# Design review: a nanobody against an Oceanicaulis S4 domain protein

The target is an S4 domain protein from Oceanicaulis, and the sequence used here may be just one domain of it. The site under review spans helices, strands and loops, and mixes hydrophobic side chains with polar and charged ones.

Target sequence: MSAHGESMRCDVWLFRARLYKSRGLAGQMIEKGAVRIDRNGQVTRLTKPAAPVRPGDCLVIRRDADPLRLTVRALPERRGPAPEAQSCYSLETE

Starting nanobody (VHH), 123 residues: DVQLVESGGGLVQAGGSLRLSCAASGFTFSETLMYWGRQAPGKGREWVSGIYADGVTPYYASSVKGRFTISRDNAKNTLYLQMNNLKPEDTALYYCATLLYSDGSPPDLKKYWGQGTQVTVSS

Predicted structure:
């Protein structure tokens, strides 16, 4: 994983996965504490847009009253069409 | 005018089966991730299963894997959930759902779901 399992900035990943319309908005929401990460059972609130995201990370994104929980499946090299972007994550139960 | 209309719920004994359907309209169904969620009385919503637009790659919550099968018919704009070996803890309001950008400026990603169909599993 780590040798060829690269990480990606959280703001870039959120933008490319089409969870936010712009990288700037993604960064602002991270700085406001809207994104938490569950990594190996350790849940932390991200505060820096550059925080690394890796495949297998579970993200909790609070965009409204109904948060979105997802697992990172891929680190896309671009913001592609919606089907491509959606394949980069899977939705999770609580 | 996104519409998601679920059907096929009912009362069933433990060990039984039900097949849920979700008729979708008002968006490009064939290009959109679709999923089923459920909400038991007095509890939060949980995601049950999803299926990517290609119709081939399903995803399941661990609590339902091996028992539930999600499928879609893009020609009919219909999502399905085959539920086998039902247990009392599967009792819930089941709803289909999707994520779509609103047409605002800036556009915002929103969850859409139907009113749901009740599944009640007696022990």
């Amino acid at each position: 994983m780590s040798a060829h399992g690269e990480s990606m900035r959280c703001d870039v990943w959120l933008f490319r996965a089409r969870l936010y319309k712009s990288r700037g908005l993604a960064g602002q929401m991270i700085e406001k504490g809207a994104v938490r990460i569950d990594r190996n059972g350790q849940v932390t609130r991200l505060t820096k847009p550059a925080a690394p995201v890796r495949p297998g990370d579970c993200l909790v994104i609070r965009r409204d009253a109904d948060p979105l929980r997802l697992t990172v499946r891929a680190l896309p090299e671009r913001r592609g069409p919606a089907p491509e972007a959606q394949s980069c994550y899977s939705l999770e139960t609580e | 005018d996104v519409q998601l209309v679920e059907s096929g719920g009912g009362l069933v004994q433990a060990g039984g089966s039900l097949r849920l359907s979700c008729a979708a309209s008002g968006f490009t169904f064939s290009e959109t991730l679709m999923y089923w969620g459920r909400q038991a009385p007095g509890k939060g919503r949980e995601w049950v299963s999803g299926i990517y637009a290609d119709g081939v790659t399903p995803y399941y919550a661990s609590s339902v894997k091996g028992r539930f099968t999600i499928s879609r018919d893009n020609a009919k704009n219909t999502l399905y959930l085959q539920m086998n070996n039902l247990k009392p803890e599967d009792t819930a309001l089941y709803y289909c759902a999707t994520l779509l950008y609103s047409d605002g400026s800036p556009p915002d990603l929103k969850k859409y779901w139907g009113q749901g169909t009740q599944v009640t599993v007696s022990s």

All structures and changes in binding are computed, not measured. Numbering runs sequentially along each chain and follows no antibody scheme. Each trial mutates the baseline, the best design so far, and its mutations carry forward only if they improve on it. The starting nanobody has no reliably predicted position on the target, so its contacts cannot be assigned.

## Trial 1: Y59V

The binder's Y59, in CDR2, trades its aromatic ring for a small branched side chain. When evaluated, Y59V hurts predicted binding. The variant has no dependable pose either, so the loss cannot be traced to a contact.

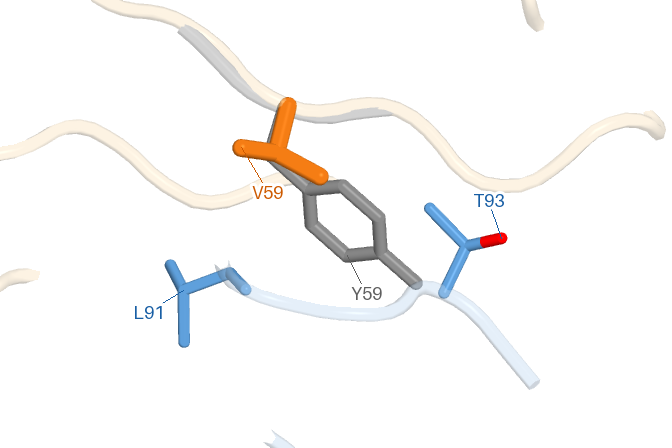
Y59V near target L91 and T93, with the old binder laid onto the new pose, the old side chain gray, the new one orange and target residues blue. Here and below, any dashes link polar atoms that lie close in one sampled model; the text follows the consensus of the predictions, so the two can differ.

## Trial 2: K111R

In CDR3, the binder's K111 becomes arginine, keeping its positive charge. With K111R, the complex is predicted to hold about as before. Its geometry remains uncertain, and lysine stays.

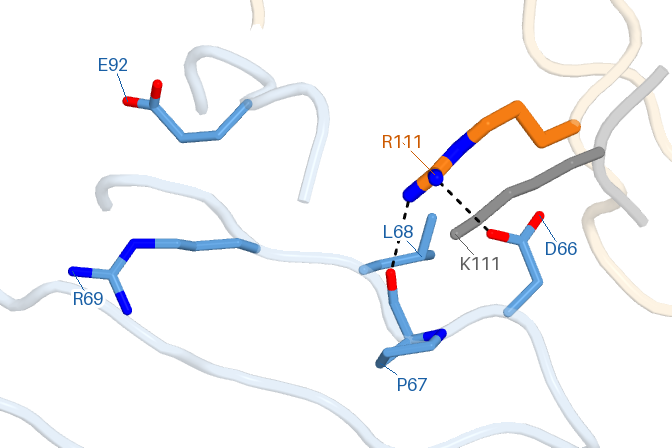
K111R beside target D66, P67, L68, R69 and E92.

## Trial 3: Y35F

This mutation removes the hydroxyl from the binder's Y35 in CDR1 and keeps the ring. In predicted binding, Y35F roughly matches the baseline. The hydroxyl seems to matter little at this stage, though the unresolved pose makes that tentative.

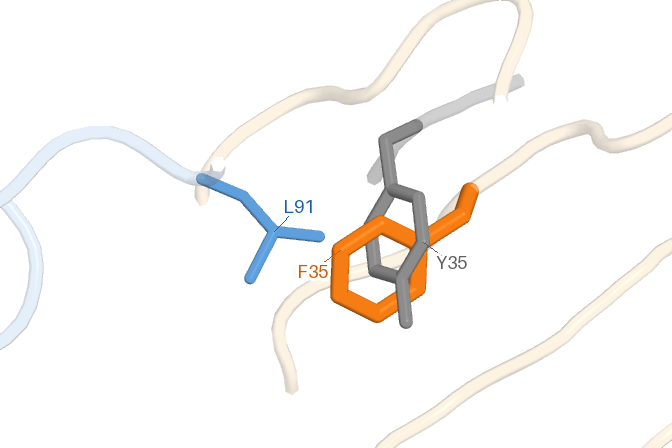
Y35F beside target L91.

## Trial 4: Y52Q

The binder's Y52, in CDR2, becomes a flexible, polar glutamine. Y52Q leaves the modelled hold on the target looser. The ring may offer something an amide cannot, but there is no trustworthy pose to show what.

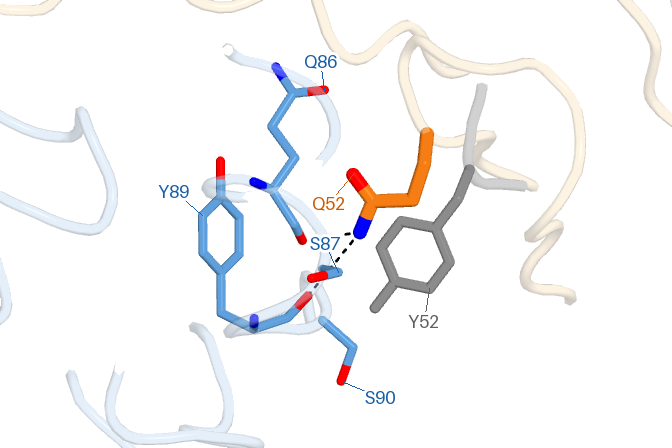
Y52Q with target Q86, S87, Y89 and S90.

## Trial 5: E31K

This mutation reverses the charge of the binder's E31 in CDR1. Evaluation predicts that E31K hurts binding. An extra positive charge could be unwelcome on an arginine-rich target, although the binder's placement is too uncertain to identify any repulsion.

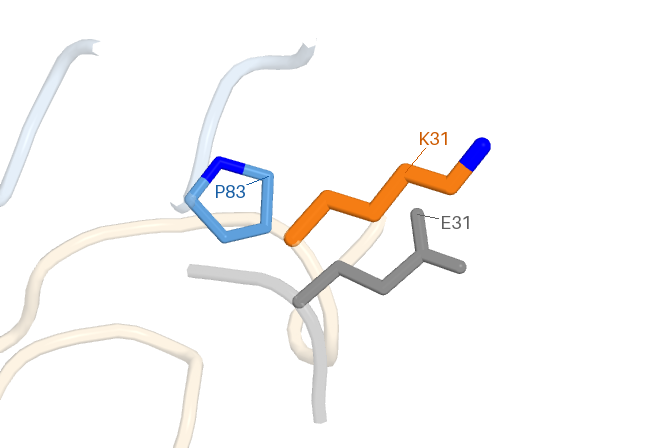
E31K near target P83.

## Trial 6: L109V

The binder's L109, in CDR3, becomes valine, which is shorter and branches closer to the backbone. Owing to L109V, the predicted complex strengthens greatly, and this variant becomes the baseline.

The binder now has a defined pose. V109 rests against target L19, and its backbone hydrogen bonds to target R63. A plausible reading is that the compact side chain lets CDR3 settle close to the target, bringing the rest of the interface into place.

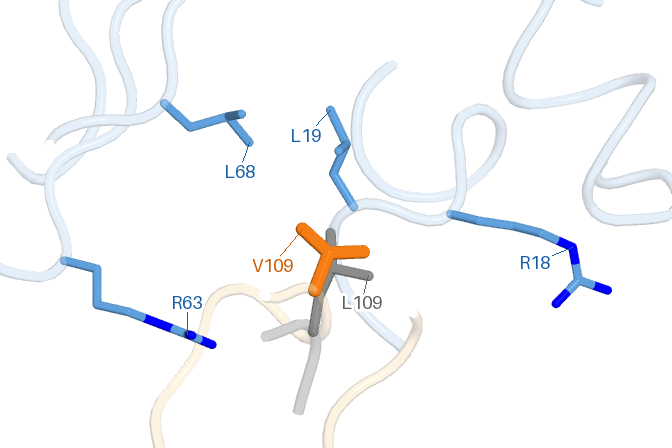
L109V among target R18, L19, R63 and L68.

## Trial 7: P106I

Isoleucine replaces the binder's P106, a CDR3 residue lying against target Y20, L25 and M29. P106I underperforms the baseline in predicted binding. I106 retains Y20 and M29 but loses L25, and the backbone of binder S105 loses its hydrogen bond to target R63. Proline probably supplies a loop shape that hydrophobicity alone cannot replace.

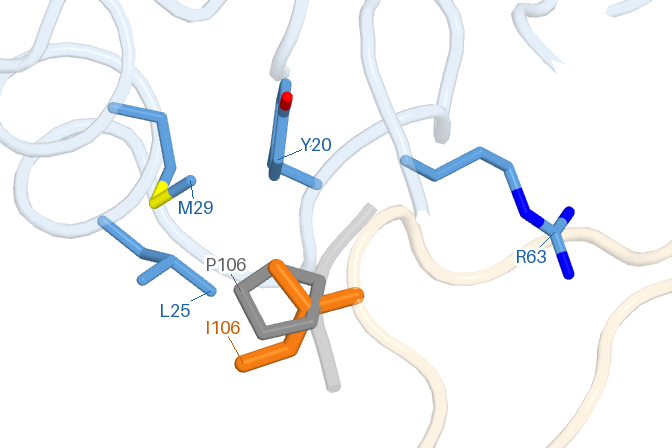
P106I with target Y20, L25, M29 and R63.

## Trial 8: E31W

The binder's E31, which touches target P83, becomes a bulky tryptophan. E31W loosens the predicted hold. W31 still meets P83, while binder Y101 gains contact with target R18 and A82, and binder D103 forms a salt bridge with target K21. These gains do not explain the result. Both replacements of E31 remove a negative charge, which may be the shared cost.

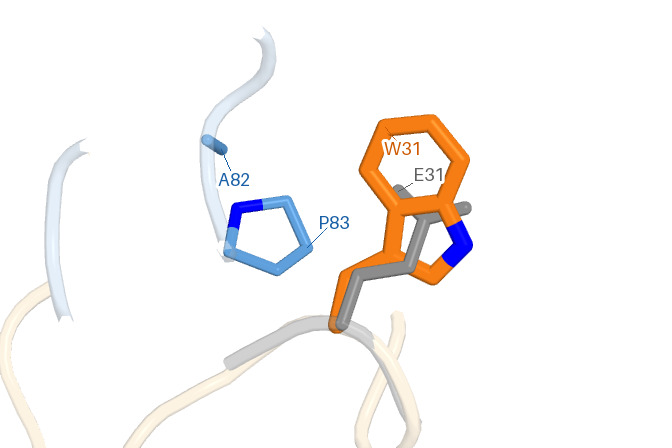
E31W beside target A82 and P83.

## Trial 9: P106W+K111Y

Two CDR3 residues become aromatic. Binder P106 covers target Y20, L25 and M29, while binder K111 forms a salt bridge with target D66, hydrogen bonds to the P67 backbone and touches L68. Evaluated together, the mutations hurt predicted binding.

W106 leaves the hydrophobic patch for target R63, and Y111 lies against target D66, L68 and L91 without lysine's polar bonds. Binder W47 loses target E92, and binder L99 loses target Y89 and its backbone bond to Q86. The added bulk may shift the interface, but this trial cannot divide the blame.

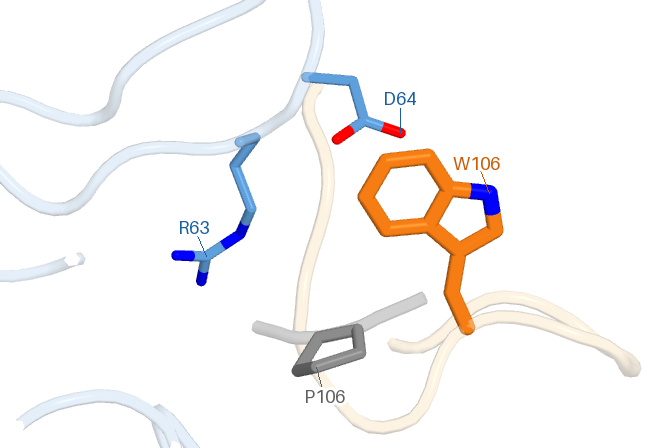
P106W near target R63 and D64, with the old binder laid onto the new pose.

## Trial 10: K111Y

Here tyrosine alone replaces binder K111, the partner of target D66, P67 and L68. Owing to K111Y, the modelled complex weakens. Y111 contacts target R63, L68 and L91, and the backbone hydrogen bonds from binder L99 to target Q86 and from binder S105 to target R63 disappear. The ring is thus unfavorable even without P106W, perhaps because accommodating it displaces CDR3.

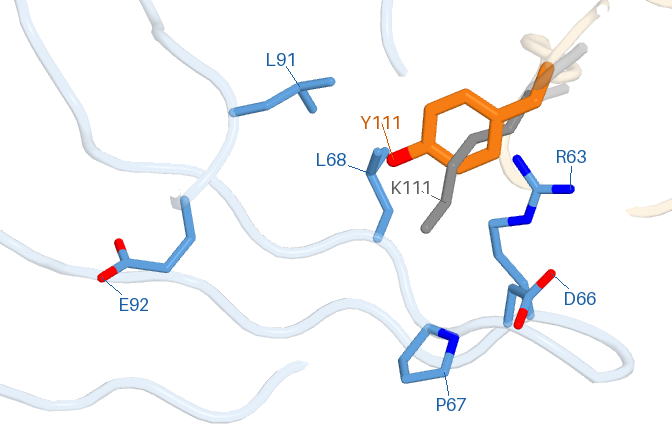
K111Y among target R63, D66, P67, L68, L91 and E92.

## Trial 11: L33F+L99Y

Two binder leucines become aromatic. L33 in CDR1 touches target Q86 and L91, L99 in CDR3 sits against target L68, Y89 and L91, and both hydrogen bond through their backbones to Q86. The pair falls far below the baseline in predicted binding, and the binder can no longer be placed reliably. This hydrophobic region probably lacks room for one or both rings.

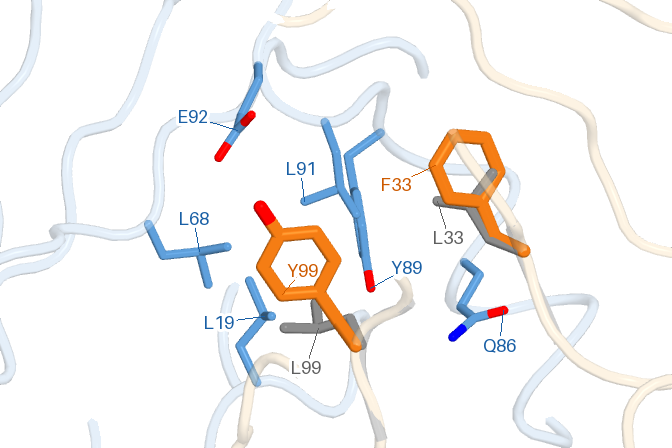
L33F+L99Y near target L68, Q86, Y89 and L91, with the variant laid onto the earlier design's pose.

## Trial 12: Y52S

Serine replaces binder Y52, which lies along target Q86 and S87 and hydrogen bonds to the Y89 backbone. Y52S leaves the predicted hold far looser, and the pose becomes uncertain. Serine keeps a hydroxyl but has neither tyrosine's reach nor its flat surface. Together with Y52Q, this suggests that polarity alone is insufficient here.

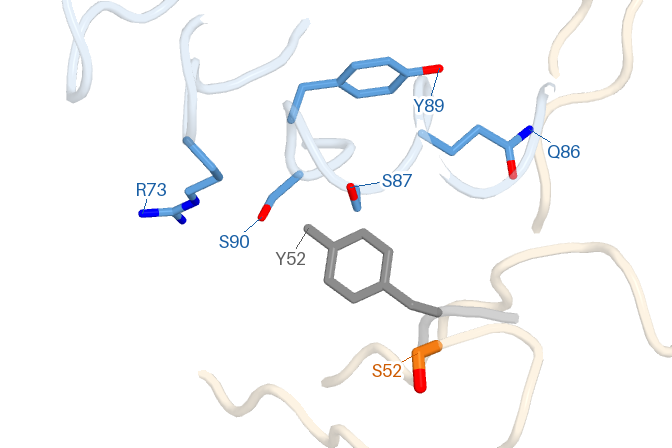
Y52S with target R73, Q86, S87, Y89 and S90.

## Trial 13: Y35R

The binder's Y35, which leans on target L91, becomes arginine. On evaluation, Y35R severely hurts predicted binding, and no dependable pose remains. Placing a charge against leucine is likely to be costly. The earlier tolerance of phenylalanine also points to the ring as the useful part of Y35.

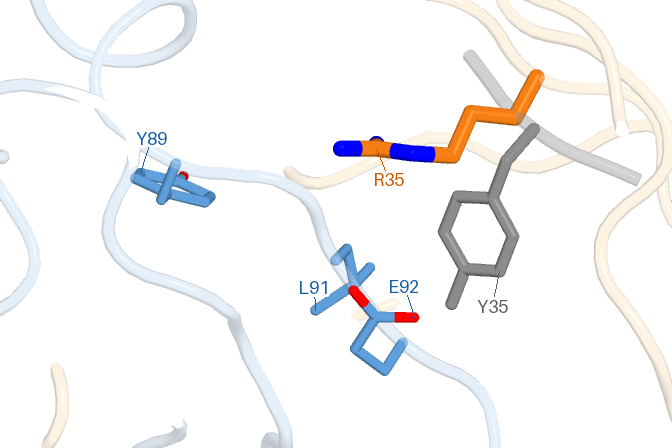
Y35R near target Y89, L91 and E92.

## Trial 14: P107Y

Tyrosine replaces binder P107, a CDR3 residue nestled among target Y20, I61 and R63. Owing to P107Y, the computed complex weakens sharply.

Y107 keeps Y20 and R63 but loses I61. Its binder neighbors suffer too: S105 loses its bond to target R63, P106 its contact with target Y20, and D108 its backbone pairing with target L19. New contacts from binder Y101 to target R18 and A82, and from binder D103 to target K21, do not compensate. Proline appears to organize this whole stretch.

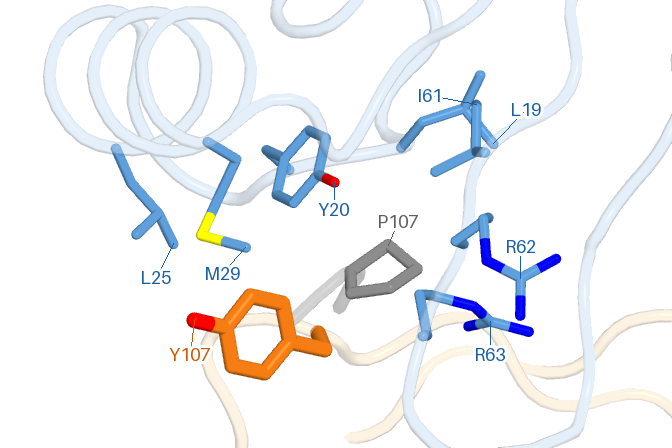
P107Y among target L19, Y20, I61 and R63.

## Trial 15: T32V+D108G

Binder T32 in CDR1, which only grazes target Q86, becomes valine, and binder D108 in CDR3 becomes glycine. D108 pairs backbone to backbone with target L19, touches Y20 and K21, and hydrogen bonds to the K21 backbone. The combination underperforms the baseline in predicted binding.

V32 remains marginal, and G108 merely brushes target L19, Y20 and R63. Binder Y101 gains target Y20 and K21, and binder P107 gains L25, but binder Y59 loses target S90 and L91, and binder L99 its bond to Q86. The lost bonds make flexible glycine the likelier cause, though neither mutation is tested alone.

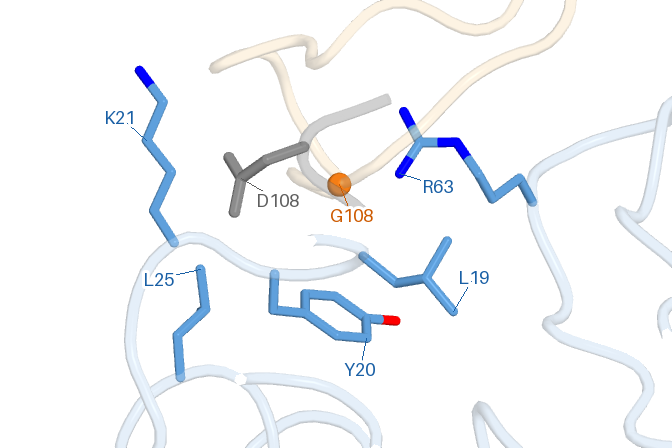
D108G with target L19, Y20, K21, L25 and R63.

## Trial 16: K111L

Leucine removes the charge from binder K111, which engages target D66, P67 and L68. K111L leaves the predicted hold about as it was, and lysine stays. L111 only skims target R63, while binder W47 loses target E92 and binder S105 its bond to R63. The D66 salt bridge therefore seems dispensable, and tyrosine's penalty more likely reflects shape than lost charge.

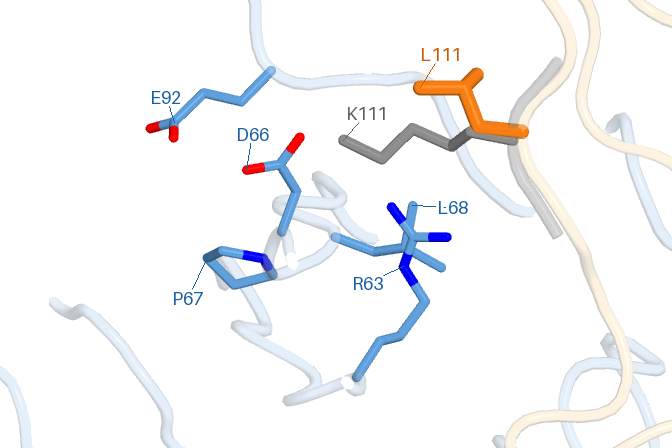
K111L near target R63, D66, P67, L68 and E92.

## Trial 17: D108N

Binder D108, set against target L19, Y20 and K21, becomes asparagine, a neutral residue of similar shape. Evaluation predicts that D108N helps binding, and it joins L109V in the baseline.

N108 keeps all of aspartate's contacts, and binder D103 gains a salt bridge with target K21. An amide can both donate and accept hydrogen bonds and costs less to bury than a carboxylate, which may suit a position so close to the target's backbone. Removing the charge may also free K21 to pair with D103.

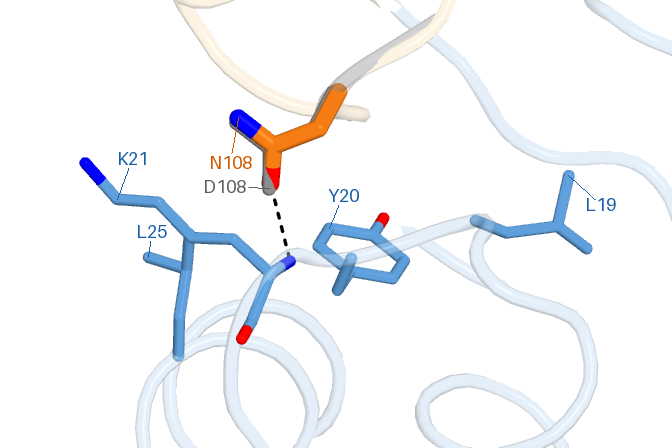
D108N beside target L19, Y20, K21 and L25.

## Trial 18: D103E

The binder's D103 in CDR3, now paired with target K21, is lengthened by one methylene group. With D103E, the modelled complex stays about as strong, so aspartate is retained. E103 keeps the salt bridge, while target L91 gains contact with binder W47 and loses it with binder L33 and L99. The flexible lysine can apparently reach either acid.

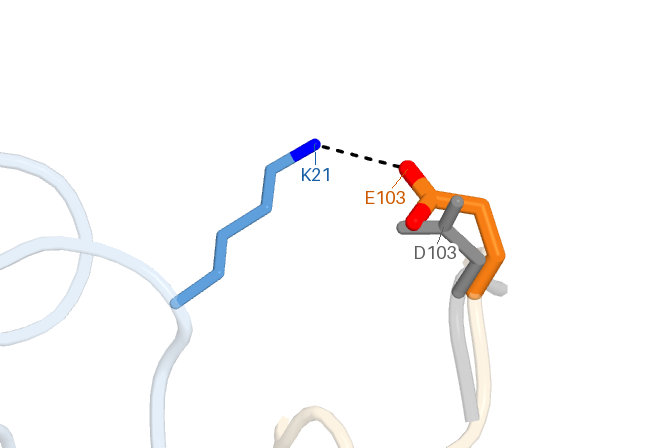
D103E beside target K21.

## Trial 19: T32Y+Y52H

Binder T32, in slight contact with target Q86, becomes tyrosine, and binder Y52 becomes histidine. In this baseline, Y52 touches target Q86, S87 and Y89 and hydrogen bonds to the Y89 backbone. The pair outperforms the baseline in predicted binding, and both mutations are kept.

Y32 reaches target A82. H52 keeps contact with target S87 and hydrogen bonds to the backbones of both Q86 and Y89. Binder L33, A53 and Y101 gain contact with target Y89, P83 and R18, respectively. Histidine may succeed where glutamine and serine do not by presenting polar atoms on a rigid ring, while Y32 adds surface. Neither mutation is isolated, so the credit belongs to the pair.

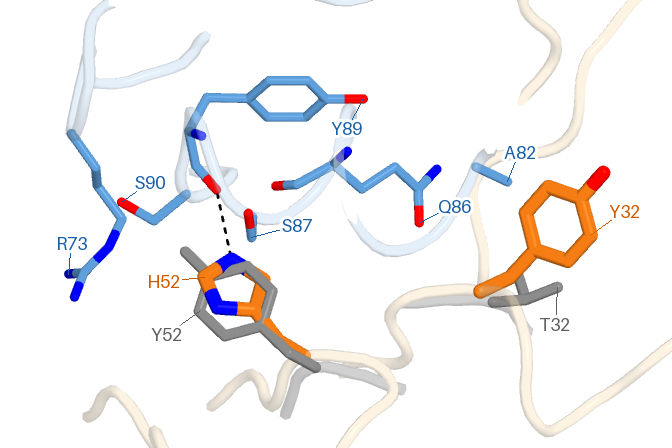
T32Y+Y52H with target A82, Q86, S87 and Y89.

## The resulting design: T32Y+Y52H+D108N+L109V

The best design carries these four mutations. It is predicted to bind far better than the starting nanobody, and its interface is modelled with confidence.

Final sequence: DVQLVESGGGLVQAGGSLRLSCAASGFTFSEYLMYWGRQAPGKGREWVSGIHADGVTPYYASSVKGRFTISRDNAKNTLYLQMNNLKPEDTALYYCATLLYSDGSPPNVKKYWGQGTQVTVSS

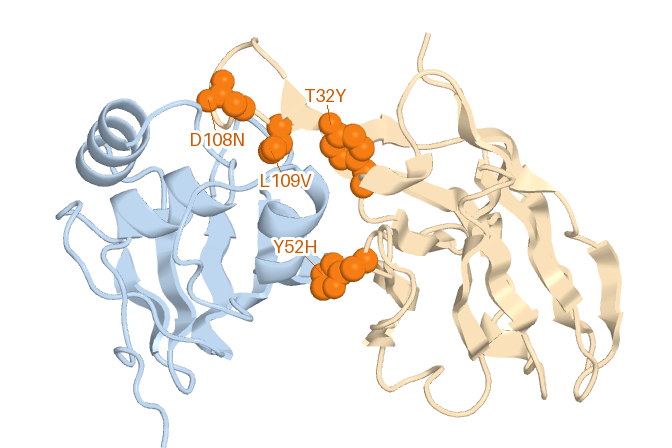
The whole final complex, with the target pale blue, the binder pale orange and side chains that differ from the start as orange spheres.

## What this target wants from a binder

The predictions favor a compact, well-shaped CDR3 against target L19, Y20, K21 and R63. On the binder, that means prolines at 106 and 107, a neutral amide at 108 and valine at 109, the source of the largest predicted gain. Either acid at binder position 103 can pair with target K21.

Around target Q86 to L91, they favor keeping binder L33 and L99, an uncharged aromatic at 35 and a hydrogen-bonding ring at 52, with H52 plus Y32 the best combination tried. Binder Y59 contacts target R73 and S90, and framework W47 engages target L91 to T93, although no trial mutates it.

The predictions argue against replacing either proline with a larger residue, making both leucines aromatic, or introducing arginine at 35, serine or glutamine at 52, valine at 59, or lysine or tryptophan at 31. Glycine at 108 is also suspect. Binder position 111 tolerates arginine or leucine but disfavors tyrosine. Overall, the models reward side chains that preserve loop shape and fit closely against the target's backbone, and extra contacts alone do not ensure better predicted binding.